The target was an ADP-ribosyl cyclase/cyclic ADP-ribose hydrolase from the plant subfamily Apioideae. Its binding site comprised an exposed strand, the long loop leading into it, and helices on either side.

Target sequence: MANETSFCHVFLSFRGETRDKFACFLYEALKSQGFVAFMDKSDIRIGDEVDLTIKEGIKNSMSAMIIFSQNYAYSTWCLDELVLILKRKKNSRYFIIPIFYEVTIYSLGNYGLALEKHRARHSDKVQKWREALVEVGNILGDHVEGLQSTFIQNVVKLFREKLAAKFPECRLPIPKPLHLQTRDKVVVYTANVTHGRFANTLIRGLLINNRNVAIEERNC

Starting minibinder, 64 residues: MEETVEVKLINENGESYSFIATASVDPDENSVTLVNEQIGILIEIKKKKDGKVEVKKKRIPLKQ

Co-folded model of the target and the binder:
């Protein structure tokens, strides 16, 4: 029963390459269901150590979602987060949901190339990182397949179920109520223009920002 | 083609409600439909022949 300012239901671990395309949408889906999620807003770190804010975020969370992507293991920051998350899981109720974004479960084995590149500057950590990747590989996870919005919604449903099962004494958050009004302005956030062909079609076809609609690139 | 978007509804007081949705384009109707079946919302944005943009919002049955 941490105070509300230090507590979160889920810590999101991801490489910046997924931020605009996936992680931000997952974050918003969690928030819309009333969950407190931690997502680090910065892709750039000074120094080689995970800062205190990240360590406290993991410590105060009930779970983690780890978004594996092509370059996840090339980030020493992500690897250090993974080690901390697995250390946190050693408590019996903390759980991890691995998510494979545009990679397969075999990608954890392919991260060996990333670890070999890290050996030159981080030889004392490579074995620890390798062990962490093996350990998380034994946790059942899901590949992002089909419609991404449907997949995200299903992950949030799974998360709610696991949270209820692992923490039955905790009151689950109530989803934010929807108060749909005709006059509400609709703002649509898409992936950046260079990524989404569909976003370009949407923008060009609906070029008018007006009182009732706007279309913007997502910045989270 | 379909894409994930974030939708923010902003009322007259500046208060907002955000959710993710599936966005799909209907070129025959010159429209985009934004759907989230988990919360039960459909928003259609259509550009009419006179250039005006029409926005229709409705509730839809929740997915079981």
């Amino acid at each position: 029963m941490a105070n509300e300012t230090s507590f979160c239901h889920v810590f999101l671990s991801f490489r910046g390459e997924t931020r605009d395309k996936f992680a931000c949408f997952l974050y918003e889906a969690l928030k819309s269901q009333g969950f407190v999620a931690f997502m680090d807003k910065s892709d750039i770190r000074i120094g080689d150590e995970v800062d205190l804010t990240i360590k406290e975020g993991i410590k105060n969370s009930m779970s983690a979602m780890i978004i594996f992507s092509q370059n996840y293991a090339y980030s020493t920051w992500c690897l250090d987060e993974l080690v901390l998350i697995l250390k946190r899981k050693k408590n019996s109720r903390y759980f991890i949901i691995p998510i494979f974004y545009e990679v397969t479960i075999y990608s954890l084995g392919n991260y060996g190339l990333a670890l070999e590149k890290h050996r030159a500057r981080h030889s004392d950590k490579v074995q620890k990182w390798r062990e962490a990747l093996v350990e998380v590989g034994n946790i059942l996870g899901d590949h992002v397949e089909g419609l991404q919005s449907t997949f995200i919604q299903n992950v949030v449903k799974l998360f709610r179920e696991k949270l209820a099962a692992k923490f039955p004494e905790c009151r689950l958050p109530i989803p934010k109520p929807l108060h749909l009004q005709t006059r509400d302005k609709v703002v649509v956030y898409t992936a950046n223009v260079t990524h989404g062909r569909f976003a370009n079609t949407l923008i060009r076809g609906l070029l008018i920002n007006n009182r009732n609609v706007a279309i913007e690139e997502r910045n989270c | 083609m379909e894409e994930t978007v974030e939708v923010k509804l902003i009322n007259e007081n500046g208060e907002s409600y955000s959710f993710i949705a599936t966005a799909s384009v209907d070129p025959d109707e010159n429209s985009v439909t934004l759907v989230n079946e988990q919360i039960g919302i459909l928003i259609e944005i259509k550009k009419k022949k006179d250039g005006k943009v029409e926005v229709k919002k409705k509730r839809i049955p929740l997915k079981q």

The binder's first strand paired with the target's backbone from Lys185 to Tyr189. Its second strand lay against the target helices bearing Phe25 and Ser149, while later strands reached target Leu178, Leu180 and Val213. All structures and binding outcomes here were computed by a prediction model, and none was measured in an experiment. Each round made a substitution in the parent sequence, meaning the best design up to that point.

Round 1 tested p.Val55His in the binder's fifth strand, where valine rested against target Val213. Computed binding stayed about the same, and the parent sequence was retained. Histidine kept that contact and also reached target Val186 and Asn212, while binder Ile43 lost its packing on Val186. The gains and the loss may have offset each other.

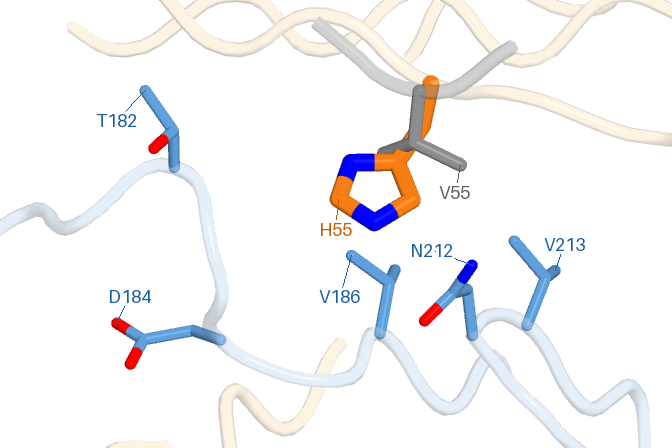
The p.Val55His site with target Val186, Asn212 and Val213, showing the old side chain in gray, the new one in orange and target residues in blue. Dashes in these pictures mark polar contacts in a single prediction; the text counts only contacts that most of the models share.

In round 2, p.Ala21Tyr replaced a second-strand alanine that only grazed target Ser149. The variant was predicted to bind far worse and was dropped. It could not be placed on the target with confidence, so its contacts were unknown. One possibility is that a large aromatic ring did not fit where a methyl group had been, disturbing the interface or the binder's own fold.

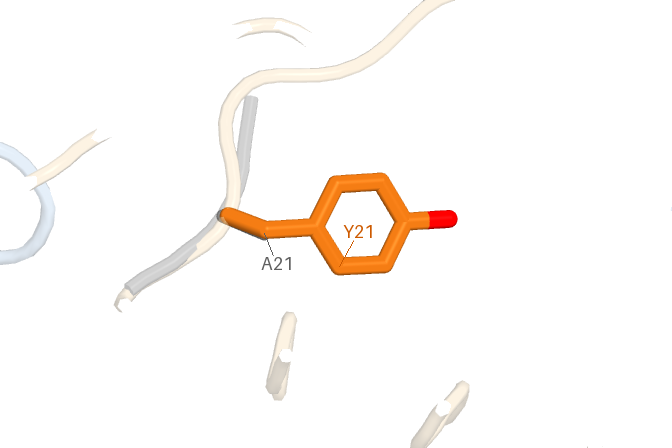
The p.Ala21Tyr variant laid onto the parent's pose, with no target residue near enough to be drawn.

Round 3 introduced p.Asn11Arg at the end of the binder's first strand, where asparagine made only marginal contact with target Asp184. Computed binding went up, and the variant became the parent sequence. Arginine formed a salt bridge with target Asp184, packed against Gln181 and hydrogen-bonded to the backbone of His179. Its length and positive charge probably let it engage a part of this target loop that asparagine could hardly reach.

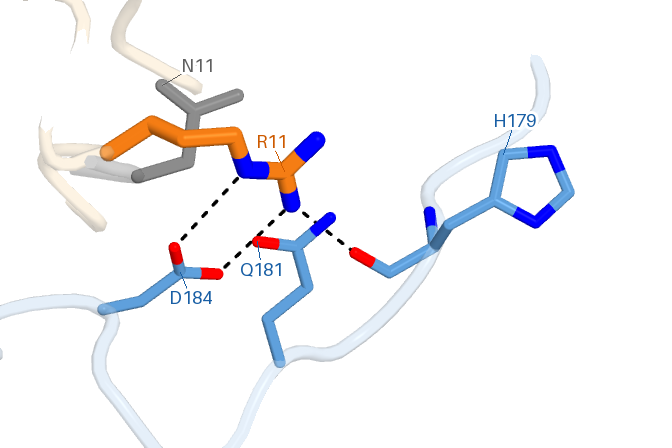
The p.Asn11Arg site with target His179, Gln181 and Asp184.

Next came p.Val25Ile, at a second-strand valine that touched Ala199 and Leu202 on a target helix. The substitution was predicted to be harmless but offered no advantage, so it was not kept. Isoleucine had no consistent target contact, while binder Val32 picked up target Leu202. Neighboring binder residues seemed able to share the job of covering this helix.

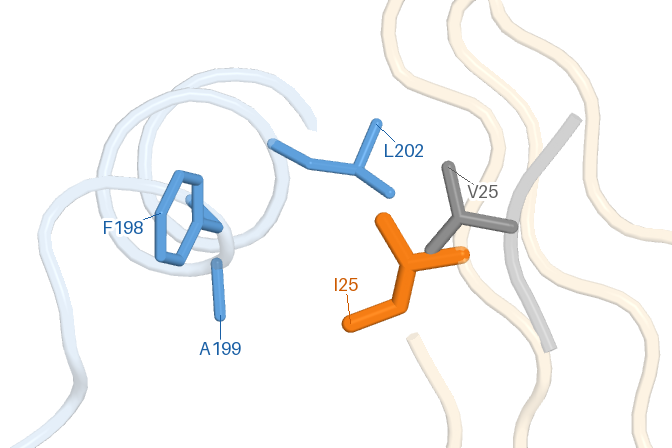
The p.Val25Ile site beside target Phe198, Ala199 and Leu202.

Round 5 tried p.Gln38Leu in a binder loop, where glutamine lay against target Gln153. The variant scored below the parent sequence in predicted binding and was set aside. Leucine touched target Gln33 and Val156 as well as Gln153, so the local contacts did not explain the decline. A polar side chain may simply suit a spot flanked by target glutamines better than a hydrocarbon does.

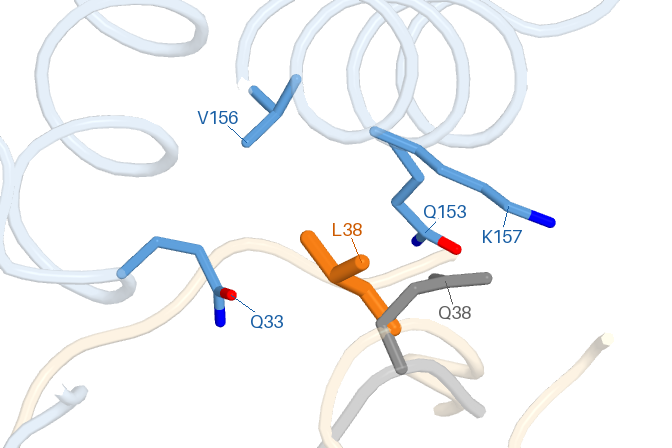
The p.Gln38Leu site among target Gln33, Gln153, Val156 and Lys157.

In round 6, p.Val5Ile enlarged a first-strand valine that sat against target Val188. Computed binding went down, and valine stayed. Isoleucine kept that contact and added target Phe198, but binder Pro27 lost its own contact with Phe198, and binder Val25 and Val32 lost contacts on the same helix. The extra methyl group may have crowded this region, although some of those losses had also accompanied the harmless p.Val25Ile.

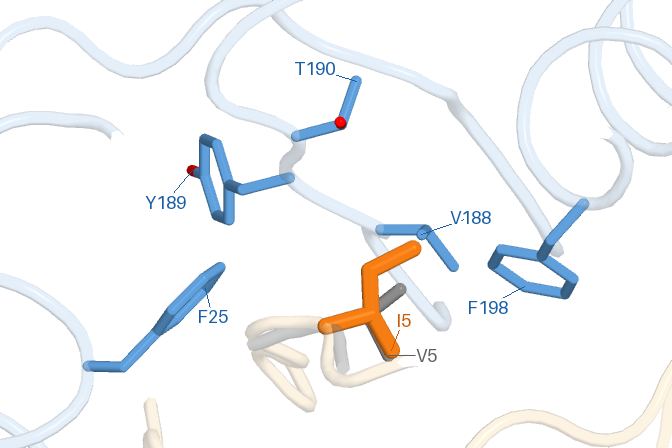
The p.Val5Ile site with target Val188, Thr190 and Phe198.

Round 7 made p.Glu6Leu at the adjacent position. The binder's glutamate had touched target Phe25, Glu28 and Tyr189, paired with the Tyr189 backbone and formed a salt bridge with target Arg218, with its negative charge close to that of Glu28. The variant was predicted to bind better and became the parent sequence, now carrying p.Glu6Leu/p.Asn11Arg. Leucine preserved the backbone pairing and the packing against target Glu28 and Tyr189. Replacing a repelled charge with a moderately sized neutral group apparently outweighed the lost salt bridge.

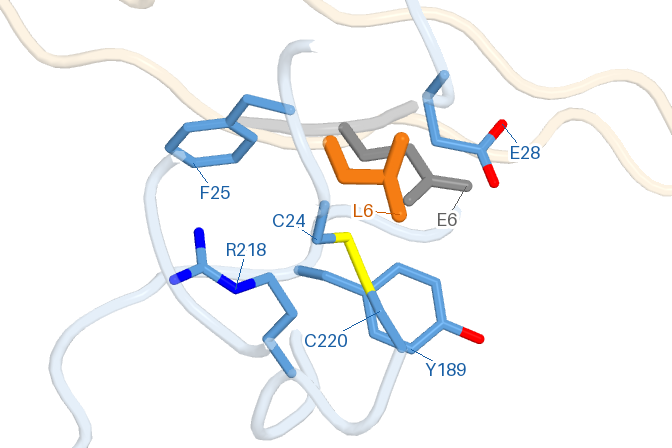
The p.Glu6Leu site with target Phe25, Glu28, Tyr189 and Arg218.

Round 8 placed p.Ile41Glu in the binder's fourth strand, where isoleucine nestled against target Leu178 and Leu180. Computed binding fell sharply, and the substitution was discarded. Glutamate held on to Leu178 alone, and binder Lys57 lost a hydrogen bond to the backbone of target Gln181. Leucines offer a carboxylate nothing in exchange for the water it sheds, which likely made a charge costly on this hydrophobic patch.

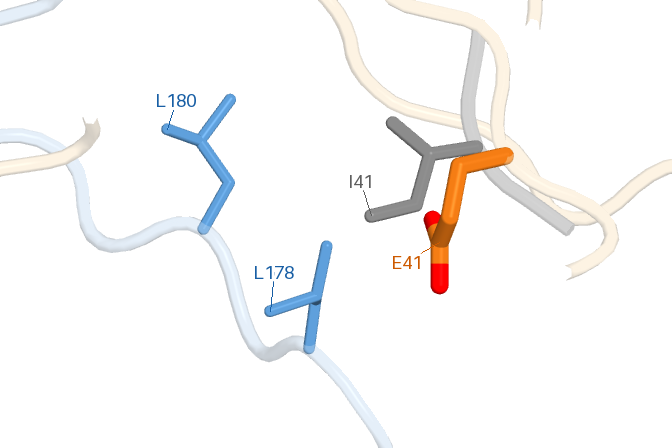
The p.Ile41Glu site facing target Leu178 and Leu180.

In round 9, p.Ile10Leu changed a first-strand residue that paired with the backbone of target Lys185 and touched Val187. Predicted binding was essentially level, leaving the parent sequence in place. Leucine kept these interactions and added packing against Lys185. Backbone hydrogen bonds do not require a particular side chain, which may be why either isomer served.

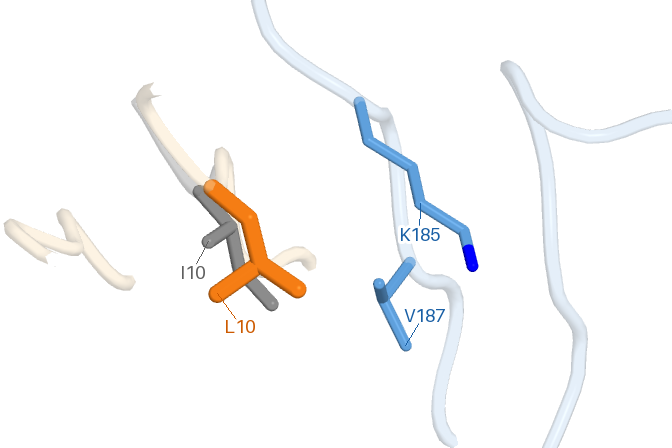
The p.Ile10Leu site alongside target Lys185 and Val187.

Round 10 examined p.Ile20Phe in the binder's second strand, where isoleucine fitted among target Phe25, Ala29, Ser149 and Ile152. The substitution was predicted to be very harmful and was not carried forward. Phenylalanine lost the Ala29 contact, binder Thr4 came away from target Phe25, and binder Glu2 and Thr22 came away from target Leu147. The ring was probably too bulky for this hollow between helices and displaced the surrounding interface.

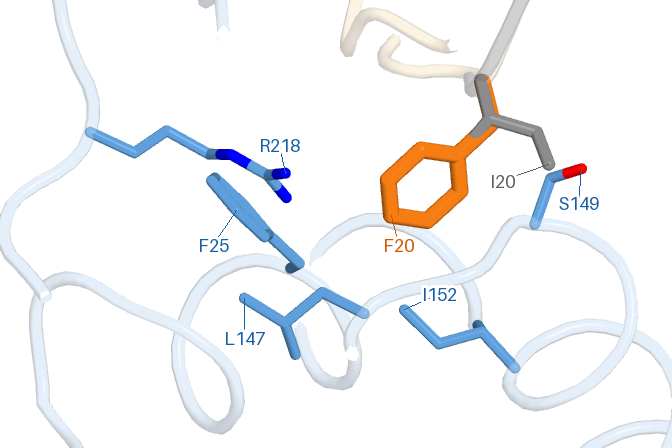
The p.Ile20Phe site with target Phe25, Leu147, Ser149 and Ile152, the old binder laid onto the new pose.

A charge reversal, p.Lys58Glu, followed at a fifth-strand lysine that merely brushed target Leu180. Computed binding hardly moved, and lysine was retained. Glutamate made the same faint contact, suggesting that this side chain was too peripheral for its charge to matter.

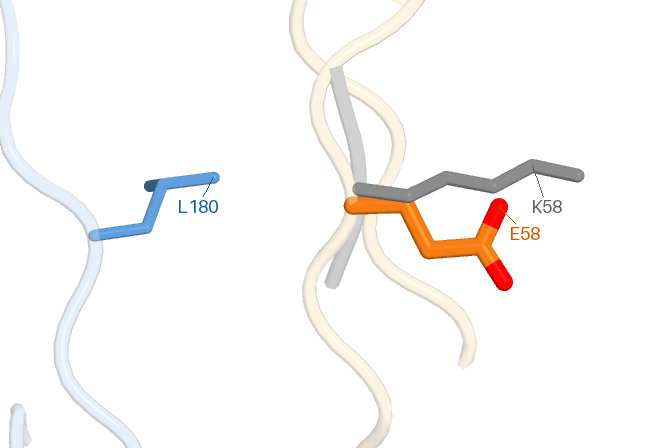
The p.Lys58Glu site near target Leu180.

Round 12 tested p.Lys47Ser in the binder's fourth strand, where the parent's lysine just reached target Gly205. The variant was predicted to bind about as well and was not adopted. Serine lightly touched target Leu206 and no other contacts changed, so the long, charged side chain had probably contributed little.

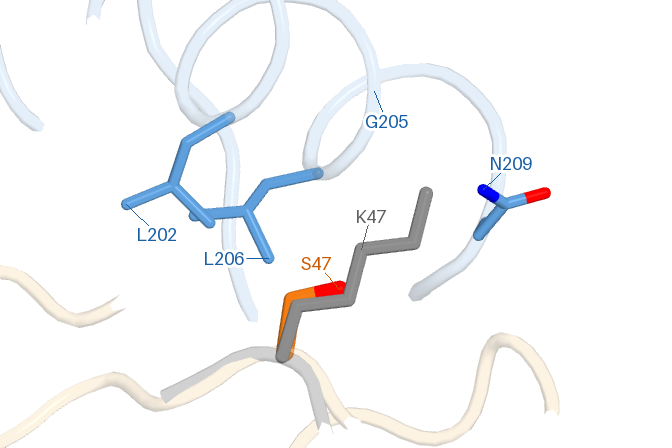
The p.Lys47Ser site with target Leu202, Gly205, Leu206 and Asn209.

In round 13, p.Glu2Gln removed the charge from a residue near the binder's amino terminus that leaned on target Leu147. The prediction was neutral, and the parent sequence stood. Glutamine made the same contact, consistent with packing that depended on the shape the two residues share.

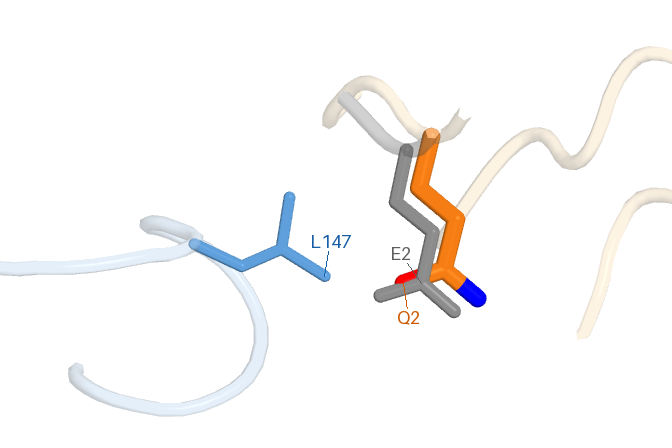
The p.Glu2Gln site next to target Leu147.

Round 14 applied p.Ser18Ala to a second-strand serine that skimmed target Glu28 and Ser32. This was predicted to be harmless, though no improvement, and serine stayed. Alanine touched the same residues just as lightly, implying that the hydroxyl did little at the interface.

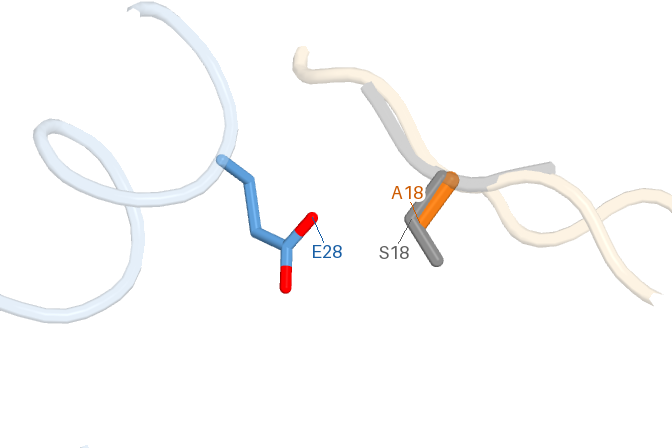
The p.Ser18Ala site near target Glu28.

Round 15 revisited binder position 6 with p.Leu6Trp, replacing the leucine that lay against target Glu28 and Tyr189. In computed binding the variant scored far below the parent sequence, so leucine remained. Tryptophan kept the backbone pairing and added target Phe25 and Arg218, but binder Ile20 lost target Ala29 and binder Ile43 lost target Val186. Leucine and tryptophan both avoid glutamate's charge, so size was the likelier problem, with the indole gaining local contacts at the expense of the fit elsewhere.

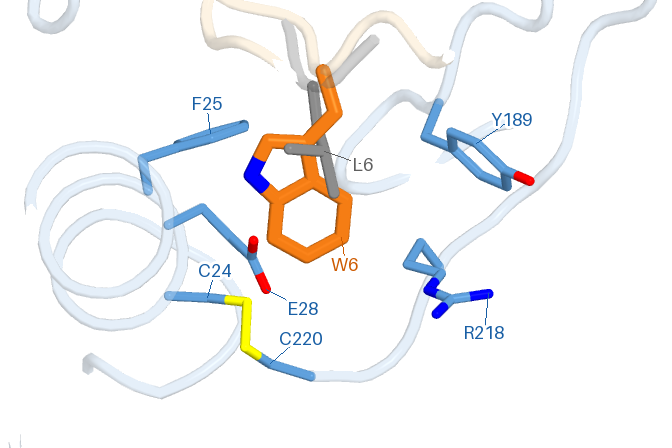
The p.Leu6Trp site with target Phe25, Glu28, Tyr189 and Arg218.

In round 16, p.Thr4Val exchanged a hydroxyl for a methyl group in the binder's first strand. Threonine had packed against target Phe25 and Ser149, hydrogen-bonding to the Ser149 side chain and to the backbone of Gln148 and Ser149. Computed binding went down steeply, and the variant was rejected. Valine retained only the packing against Ser149. Because the two residues are nearly the same shape, the missing hydrogen bonds were the most plausible cause.

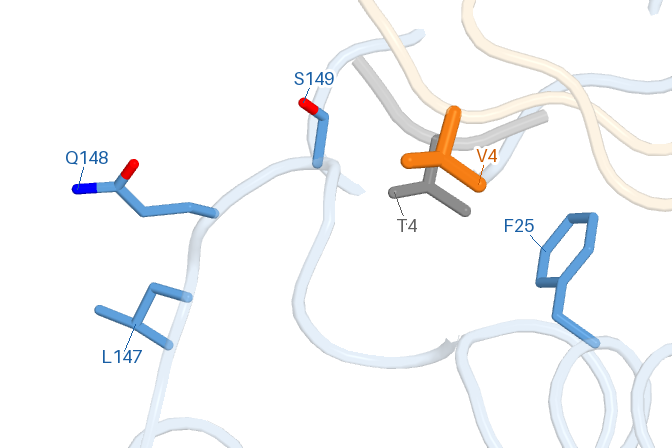
The p.Thr4Val site with target Phe25, Leu147, Gln148 and Ser149.

The best design overall carried p.Glu6Leu/p.Asn11Arg. It was predicted to bind far better than the starting minibinder, and its interface was modelled with confidence.

Final sequence: MEETVLVKLIRENGESYSFIATASVDPDENSVTLVNEQIGILIEIKKKKDGKVEVKKKRIPLKQ

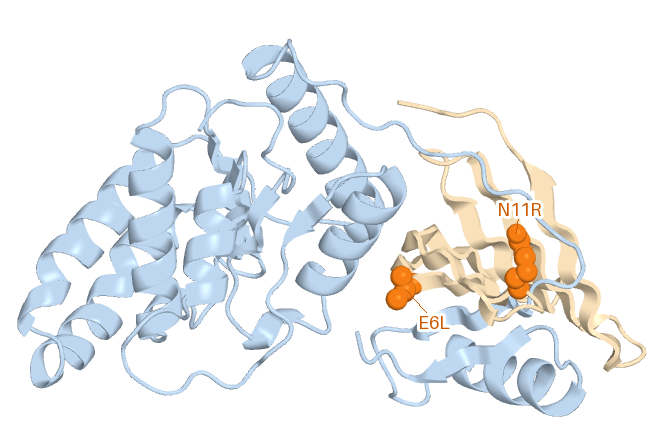
The final complex, with the target in pale blue, the binder in pale orange and the side chains of p.Glu6Leu/p.Asn11Arg as orange spheres.

Against this target, the predictions favored a binder whose first strand paired with target Tyr189, Val187 and Lys185 through the backbone of binder positions 6, 8 and 10. Along that strand they preferred threonine at position 4 for its hydrogen bonds to target Gln148 and Ser149, valine over isoleucine at 5, a neutral, medium-sized leucine at 6 beside target Glu28, and a long, positive arginine at 11 reaching target Asp184. Elsewhere in the binder they favored isoleucine at 20 between the target helices, a hydrophobic side chain at 41 against target Leu178 and Leu180, a small residue at 21 and polar glutamine at 38.

The substitutions tried at binder positions 2, 10, 18, 25, 47, 55 and 58 made little computed difference. The predictions argued against large aromatic rings at binder positions 6, 20 and 21, negative charge next to target Glu28 or the target's leucine patch, and loss of the hydroxyl at binder position 4. They generally rewarded a side chain whose size and polarity matched its surroundings over one that merely touched more of the target.